# Mutating a minibinder against CheY

The target is the chemotaxis response regulator CheY from Bacillaceae.

Target sequence: MYQVLFCDDNETFRNQLYNILKKSGKFKVLGFESGGELIRFYKTEPKTIQNEHLIFIDCVMIDMSGFDTLQRILEFNPEAIVIMMTGKHQKNIIDGIKLGAKWFIWKPFEEKNIKEALGKFNFIRENL

Starting binder sequence: SFDHEKFIKEHLEEKAFKLLKKKIKKELKKADPENAEDVAYDIAEKVADEILEELGDEIDYEEISKLAFIMIVVLLENPDEYEKFIQ

The two are predicted to dock like this:
Amino acid sequence: MYQVLFCDDNETFRNQLYNILKKSGKFKVLGFESGGELIRFYKTEPKTIQNEHLIFIDCVMIDMSGFDTLQRILEFNPEAIVIMMTGKHQKNIIDGIKLGAKWFIWKPFEEKNIKEALGKFNFIRENL
Amino acid sequence: SFDHEKFIKEHLEEKAFKLLKKKIKKELKKADPENAEDVAYDIAEKVADEILEELGDEIDYEEISKLAFIMIVVLLENPDEYEKFIQ
Repeated sequence: MYQVLFCDDNETFRNQLYNILKKSGKFKVLGFESGGELIRFYKTEPKTIQNEHLIFIDCVMIDMSGFDTLQRILEFNPEAIVIMMTGKHQKNIIDGIKLGAKWFIWKPFEEKNIKEALGKFNFIRENL
Repeated sequence: SFDHEKFIKEHLEEKAFKLLKKKIKKELKKADPENAEDVAYDIAEKVADEILEELGDEIDYEEISKLAFIMIVVLLENPDEYEKFIQ
């Protein structure tokens, strides 16, 4: 079963994203408060399952930055599909793309922005 | 190691990619180099608007705007590539 994972230390954004994702397709949705928690979970998943995840990571987090989190995920699975989330006009998203993120979303986001990203990586096609 | 054109081509058809380069080149030639980095997003939106006018429903506006922003920032960070691009 496909899973969508996300990591943001802001409770309001986590709740918003969870609700949007839960309505958007037939996949399991897991939210994490920190990069460390996401990484610990991801390491426990079989490799075959890791390739069926789509991962949203906030760029700015207090404990571990989104870029550090992205880098560590890609060290375990270079094929991971990671979408970064960052504030508008932030040049730091280029750093995420250079590190291997596949796409990004501006914050604040709406339902349409999340659905477009899901469609871009085929997370709404066969799983509906 | 980062090939921004390869990245952008993964998201755009050839026609749109060539038009994107043409429009960005036009705007960067007009831009004050001291200001270009500060207004990169504004330039990206202008380019996306112009591409929407030419290609209409064939394009995704938000995708084009994001790809334009990536290209502009990468070029501005690489002076040698920037000069080759705008010549």

All structures and binding outcomes here are computed rather than measured.

## Glu37Pro, Glu63Met and Leu67His

How do Glu37Pro, Glu63Met and Leu67His look against the starting binder, our first reference? Poor: predicted binding deteriorates.

On binder helix 4, Met63 trades a salt bridge to target Lys120 for packing against Lys120 and Trp103, while His67 still meets Trp103. Pro37 only grazes the target but may strain helix 3. No single cause is isolated.

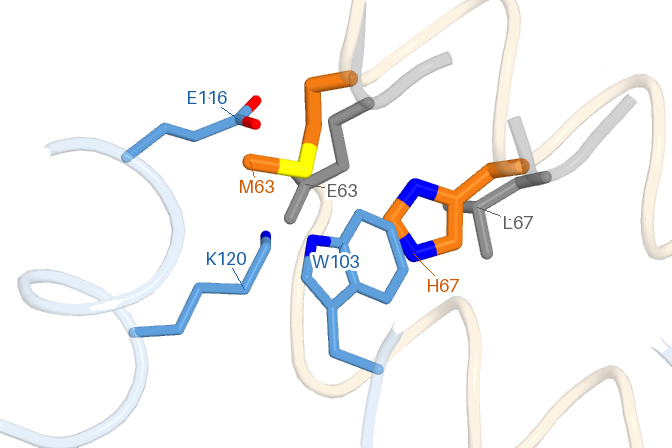
Glu63Met and Leu67His near target Trp103, Glu116 and Lys120, with old side chains gray, new ones orange and target residues blue. Dashes in these pictures mark polar contacts in a single prediction; a bond that most other predictions lack is treated as absent in the text.

## Tyr41Lys, Glu62Leu and Lys66Glu

Is combining Tyr41Lys, Glu62Leu and Lys66Glu a gain, a loss or neutral? A large predicted loss.

The binder shifts. Its Lys41, on helix 3, meets target His89 instead of Trp106, and Leu62 replaces a hydrogen bond to target Asn113 with packing on Lys88 and Trp106. Charge reversal at binder position 66 gives up target Trp103 and Phe104 for His89 and Trp106, possibly releasing an anchor.

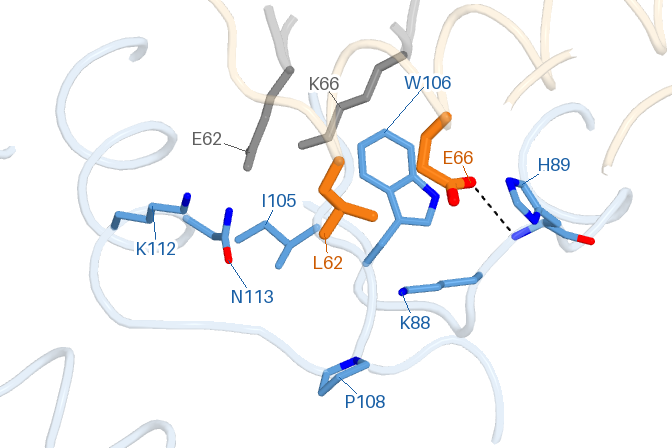
Lys66Glu and Glu62Leu with target Lys88, His89, Trp106 and Asn113.

## Lys66Leu and Ile70Leu

What happens to predicted affinity with Lys66Leu and Ile70Leu? It falls.

Binder Leu66 lies against target Phe104 and Trp106 but lacks lysine's hydrogen bond to the Phe104 backbone. A helical turn away, Leu70 moves from target Phe104 to Ile94 and Ile97. The new hydrophobic contacts apparently do not compensate.

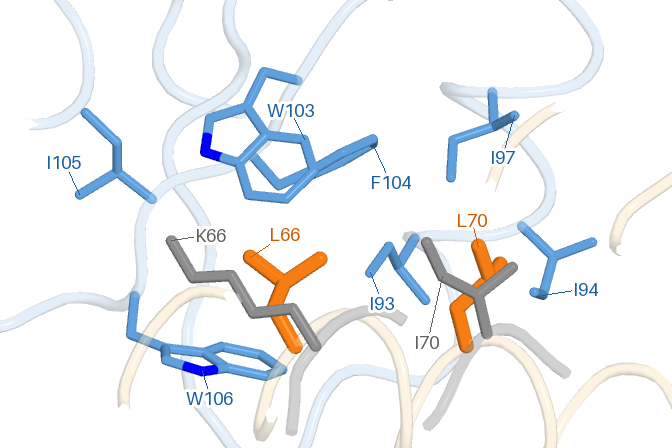
Lys66Leu and Ile70Leu with target Ile94, Ile97, Phe104 and Trp106.

## Lys66Asp and Val73Thr

How do Lys66Asp and Val73Thr look for binding? Very poor: predicted binding drops sharply.

The binder docks differently, with its short, acidic Asp66 meeting target Gln90 rather than Trp103 and Phe104. Further along helix 4, Thr73 still touches target Ile94, though its hydroxyl probably suits that nonpolar neighbor less well.

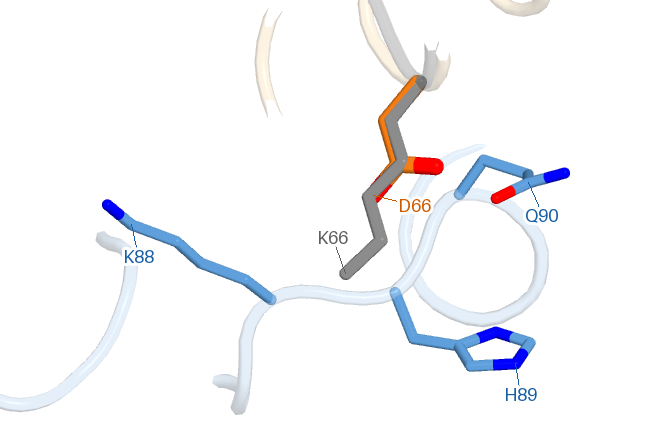
Lys66Asp near target Lys88, His89 and Gln90, with the old binder laid onto the new pose.

## Glu63Gly

Is Glu63Gly a gain, a loss or neutral? Neutral, by prediction.

Glycine removes the salt bridge to target Lys120, and binder Glu62 loses its hydrogen bond to target Asn113. Neither seems essential, so their loss alone is unlikely to explain the first mutant.

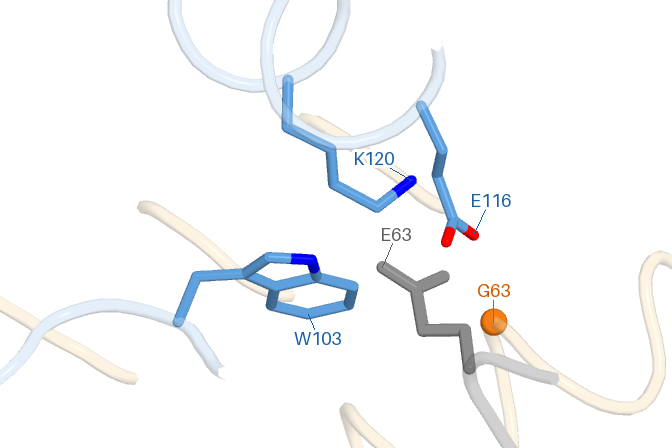
Glu63Gly with target Trp103, Glu116 and Lys120.

## His4Gln

How does predicted affinity respond to His4Gln? It holds steady.

Neither side chain at this helix 1 position makes lasting contact with the target, so there is probably little to gain or lose.

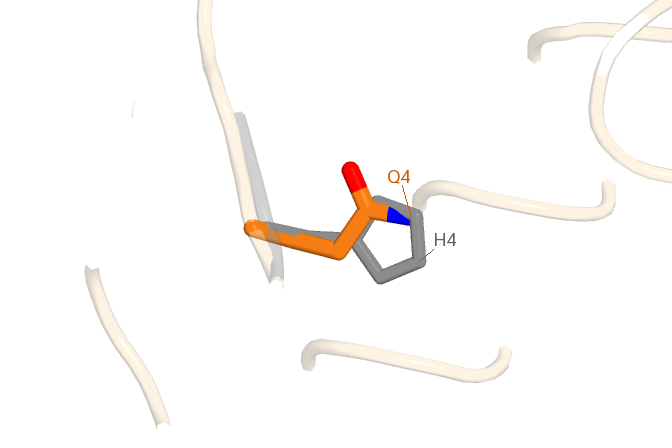
His4Gln, with no target residue close enough to draw.

## His11Asn

How does His11Asn look? Unremarkable, with predicted binding about unchanged.

On helix 1, Asn11 keeps histidine's contact with target Lys120 and adds a hydrogen bond to it. Such bonds compete with water, which may limit their value. The starting binder remains the reference.

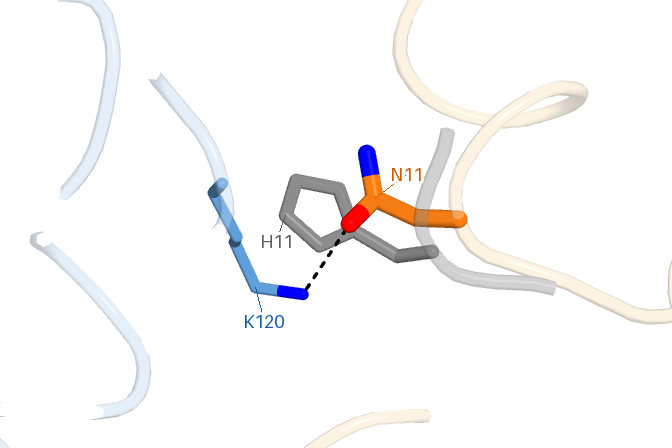
His11Asn beside target Lys120, with the old binder laid onto the new pose.

## Lys66Leu

Is Lys66Leu alone a gain, a loss or neutral? A predicted loss.

Leucine retains target Trp103 and Phe104 and adds Trp106, but the backbone hydrogen bond disappears, as does binder Ile70's contact with Phe104. Lysine probably suits this strand because its long carbon chain rests on aromatic rings while its amine can bond to the backbone.

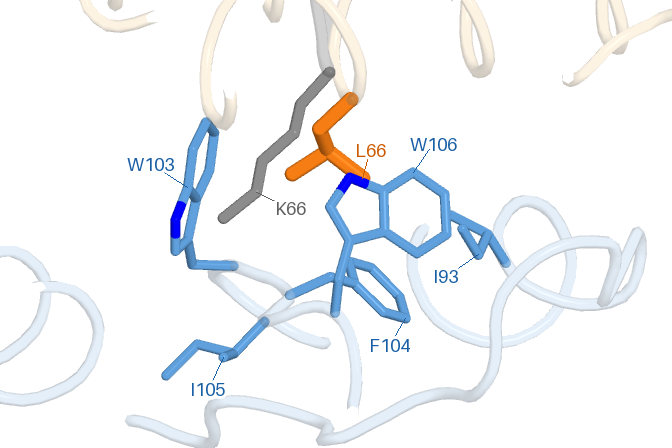
Lys66Leu with target Trp103, Phe104 and Trp106.

## His11Asn, Leu67Phe and Ile70Leu

What do His11Asn, Leu67Phe and Ile70Leu do to predicted affinity? It rises, and this mutant becomes the reference.

Binder Phe67 spans target Trp103 and Lys120, where leucine reaches only Trp103. Leu70 exchanges target Phe104 for Ile97 and Trp103, and Asn11 stays against Lys120. Binder Asp38 and Asp60 also gain salt bridges to target Lys91 and Lys112, respectively. Since His11Asn alone is neutral, fuller packing by helix 4 is a plausible explanation, though no mutation can claim the credit.

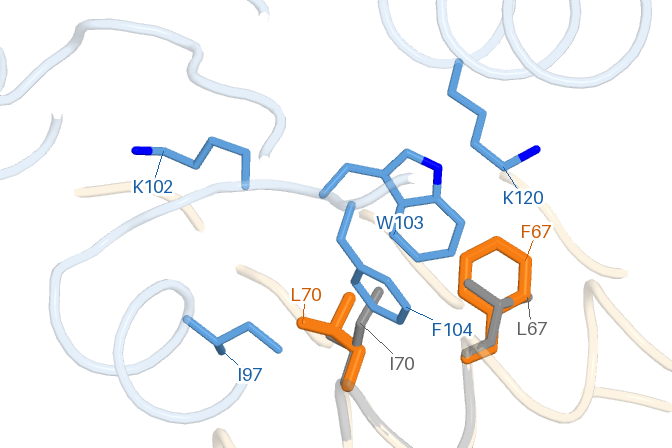
Ile70Leu and Leu67Phe near target Ile97, Trp103 and Lys120, with the old binder laid onto the new pose.

## Phe67Val

How does Phe67Val look for binding? Very poor: modelled binding deteriorates greatly.

Valine still touches target Trp103 but no longer reaches Lys120, and binder Asp60 loses its salt bridge. This single mutation suggests that position 67 needs enough bulk to cover both target side chains.

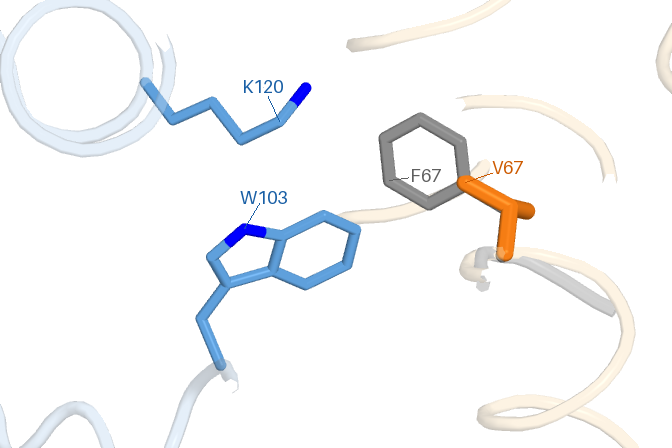
Phe67Val with target Trp103 and Lys120.

## Phe2Asp and Val73Met

Do Phe2Asp and Val73Met bring a gain, a loss or neither? A large predicted loss.

In the reference, loop residue Phe2 rests on target Lys102, and Val73 on target Ile94 and Ile97. The mutant cannot be placed reliably, so its contacts offer no explanation.

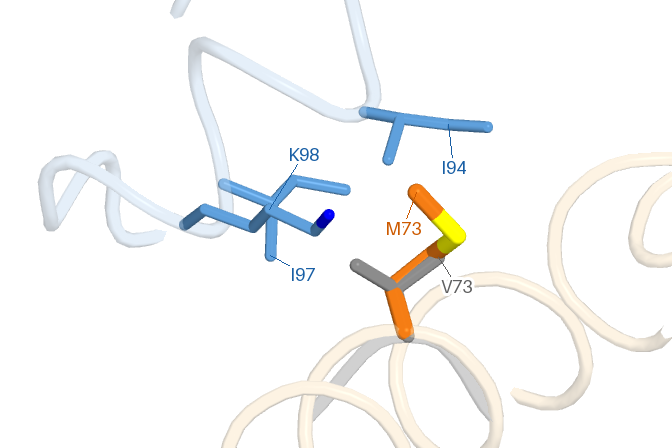
Val73Met near target Ile94, Ile97 and Lys98, with the mutant laid onto the reference pose.

## Tyr41Phe

Which way does predicted affinity move with Tyr41Phe? It rises, and the mutation joins the reference.

The helix 3 ring meets target His89 and Trp106 with or without its hydroxyl, while binder Asp38 loses its salt bridge to target Lys91. A less polar ring may be easier to bury, but the contacts themselves do not explain the gain.

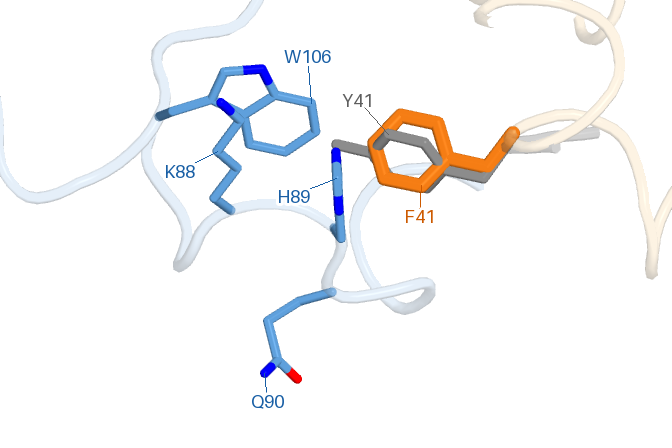
Tyr41Phe with target Lys88, His89, Gln90 and Trp106.

## Glu63Gln and Val73Leu

How do Glu63Gln and Val73Leu look? Very poor: predicted binding is much weaker.

Binder Gln63 replaces the salt bridge to target Lys120 with a hydrogen bond. Leu73 keeps target Ile94 and Ile97, but binder Phe69 loses touch with Ile97. Because the starting binder tolerates glycine at 63, crowding by the larger Leu73 is the likelier, though unproven, cause.

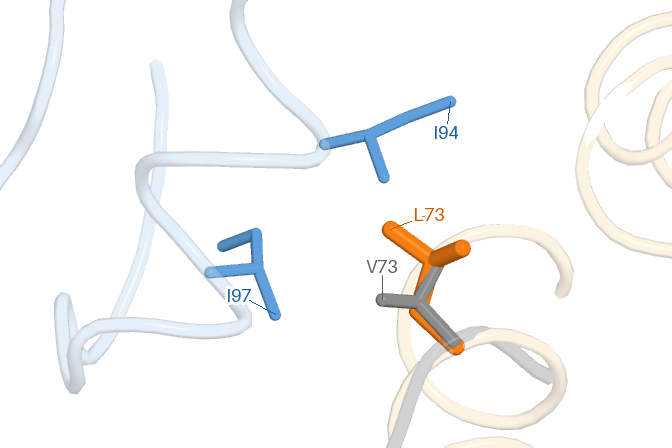
Val73Leu with target Ile94 and Ile97.

## Glu45Thr and Phe69Arg

Is Glu45Thr with Phe69Arg a gain, a loss or neutral? A large loss in computed binding.

On helix 3, Thr45 drops a hydrogen bond to target His89, and binder Phe41 leaves target His89 and Trp106. On helix 4, Arg69 touches target Phe104 and Trp106 but abandons Ile93, Ile94 and Ile97, a hydrophobic patch that probably disfavors a charge.

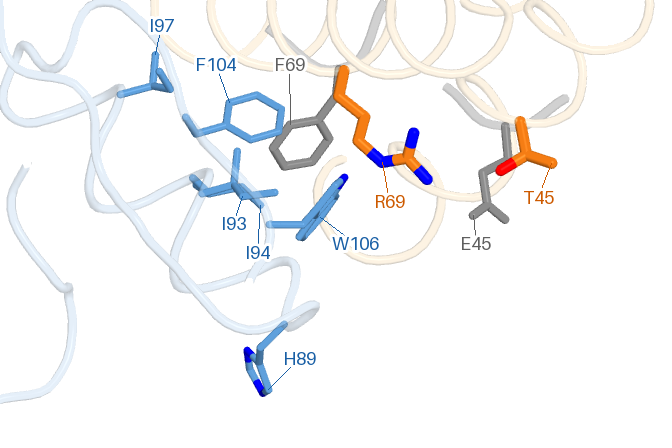
Phe69Arg and Glu45Thr with target His89, Ile93, Ile94, Ile97 and Phe104.

## His4Phe, Phe41Ile and Val73Tyr

What becomes of predicted affinity with His4Phe, Phe41Ile and Val73Tyr? It falls steeply.

The binder shifts, and its Phe4 takes up target Ile94, Ile97 and Lys98. Bulky Tyr73 leaves those isoleucines for target Lys91, while Ile41 keeps target His89 but loses Trp106. The new rings may favor a poorer arrangement, although their effects cannot be separated from that of Phe41Ile.

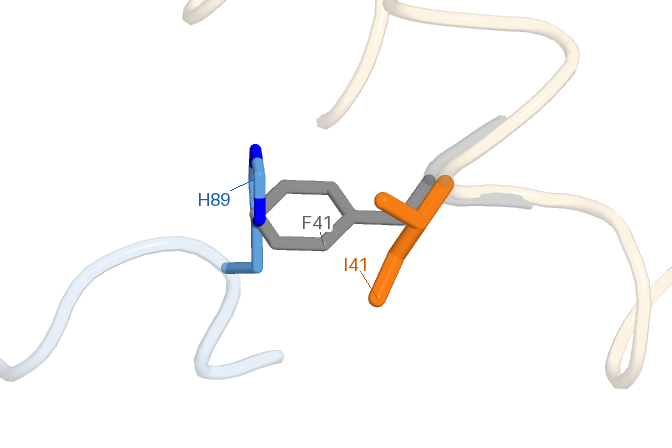
Phe41Ile beside target His89, with the old binder laid onto the new pose.

## Phe69Leu and Glu77Met

How do Phe69Leu and Glu77Met look for binding? Promising: predicted binding improves, and both enter the reference.

On helix 4, Leu69 only brushes target Ile93 and Phe104, giving up phenylalanine's broad packing, and Met77 rests on target Lys98 without the former salt bridge. Binder Glu45 loses its bond to target His89, but Phe41 now reaches target Ile94. The smaller leucine may let helix 3 settle closer, though neither mutation is tested alone.

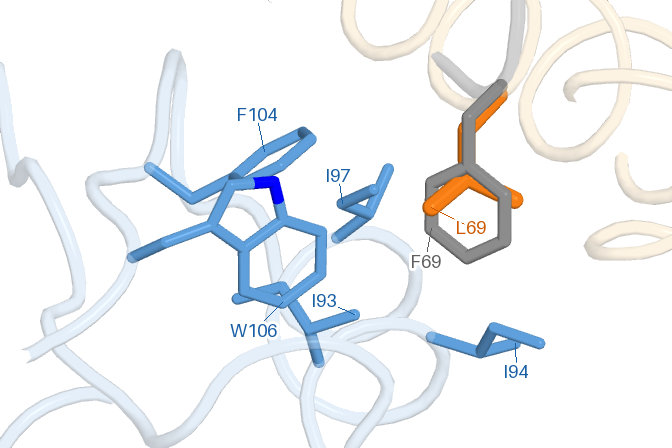
Phe69Leu with target Ile93, Ile94, Ile97 and Phe104.

## What CheY wants from a binder

The best design carries His11Asn, Tyr41Phe, Leu67Phe, Phe69Leu, Ile70Leu and Glu77Met, and is predicted to bind far better than the start.

Its sequence: SFDHEKFIKENLEEKAFKLLKKKIKKELKKADPENAEDVAFDIAEKVADEILEELGDEIDYEEISKFALLMIVVLLMNPDEYEKFIQ

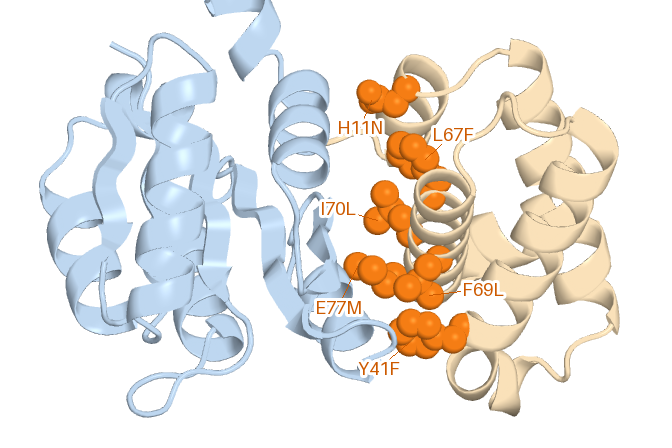
The final complex, with the target pale blue, the binder pale orange and side chains that differ from the start as orange spheres.

The predictions favor a largely hydrophobic interface built around binder helix 4. Lys66 supplies both aromatic packing and a hydrogen bond to the target's Phe104 backbone, and a large ring at 67 spans target Trp103 and Lys120. Leu70 and compact Val73 together cover target Ile94 and Ile97. From helix 3, phenylalanine at 41 fits against target His89, Ile93, Ile94 and Trp106, doing best alongside Leu69 and Met77.

The predictions argue against leucine or an acid at binder position 66 and against shrinking 67. A charge at 69 and larger or more polar residues at 73 also look risky, though these appear only in combinations. Salt bridges seem less decisive, since those from binder positions 38, 63 and 77 each disappear in a mutant predicted to bind about as well or better.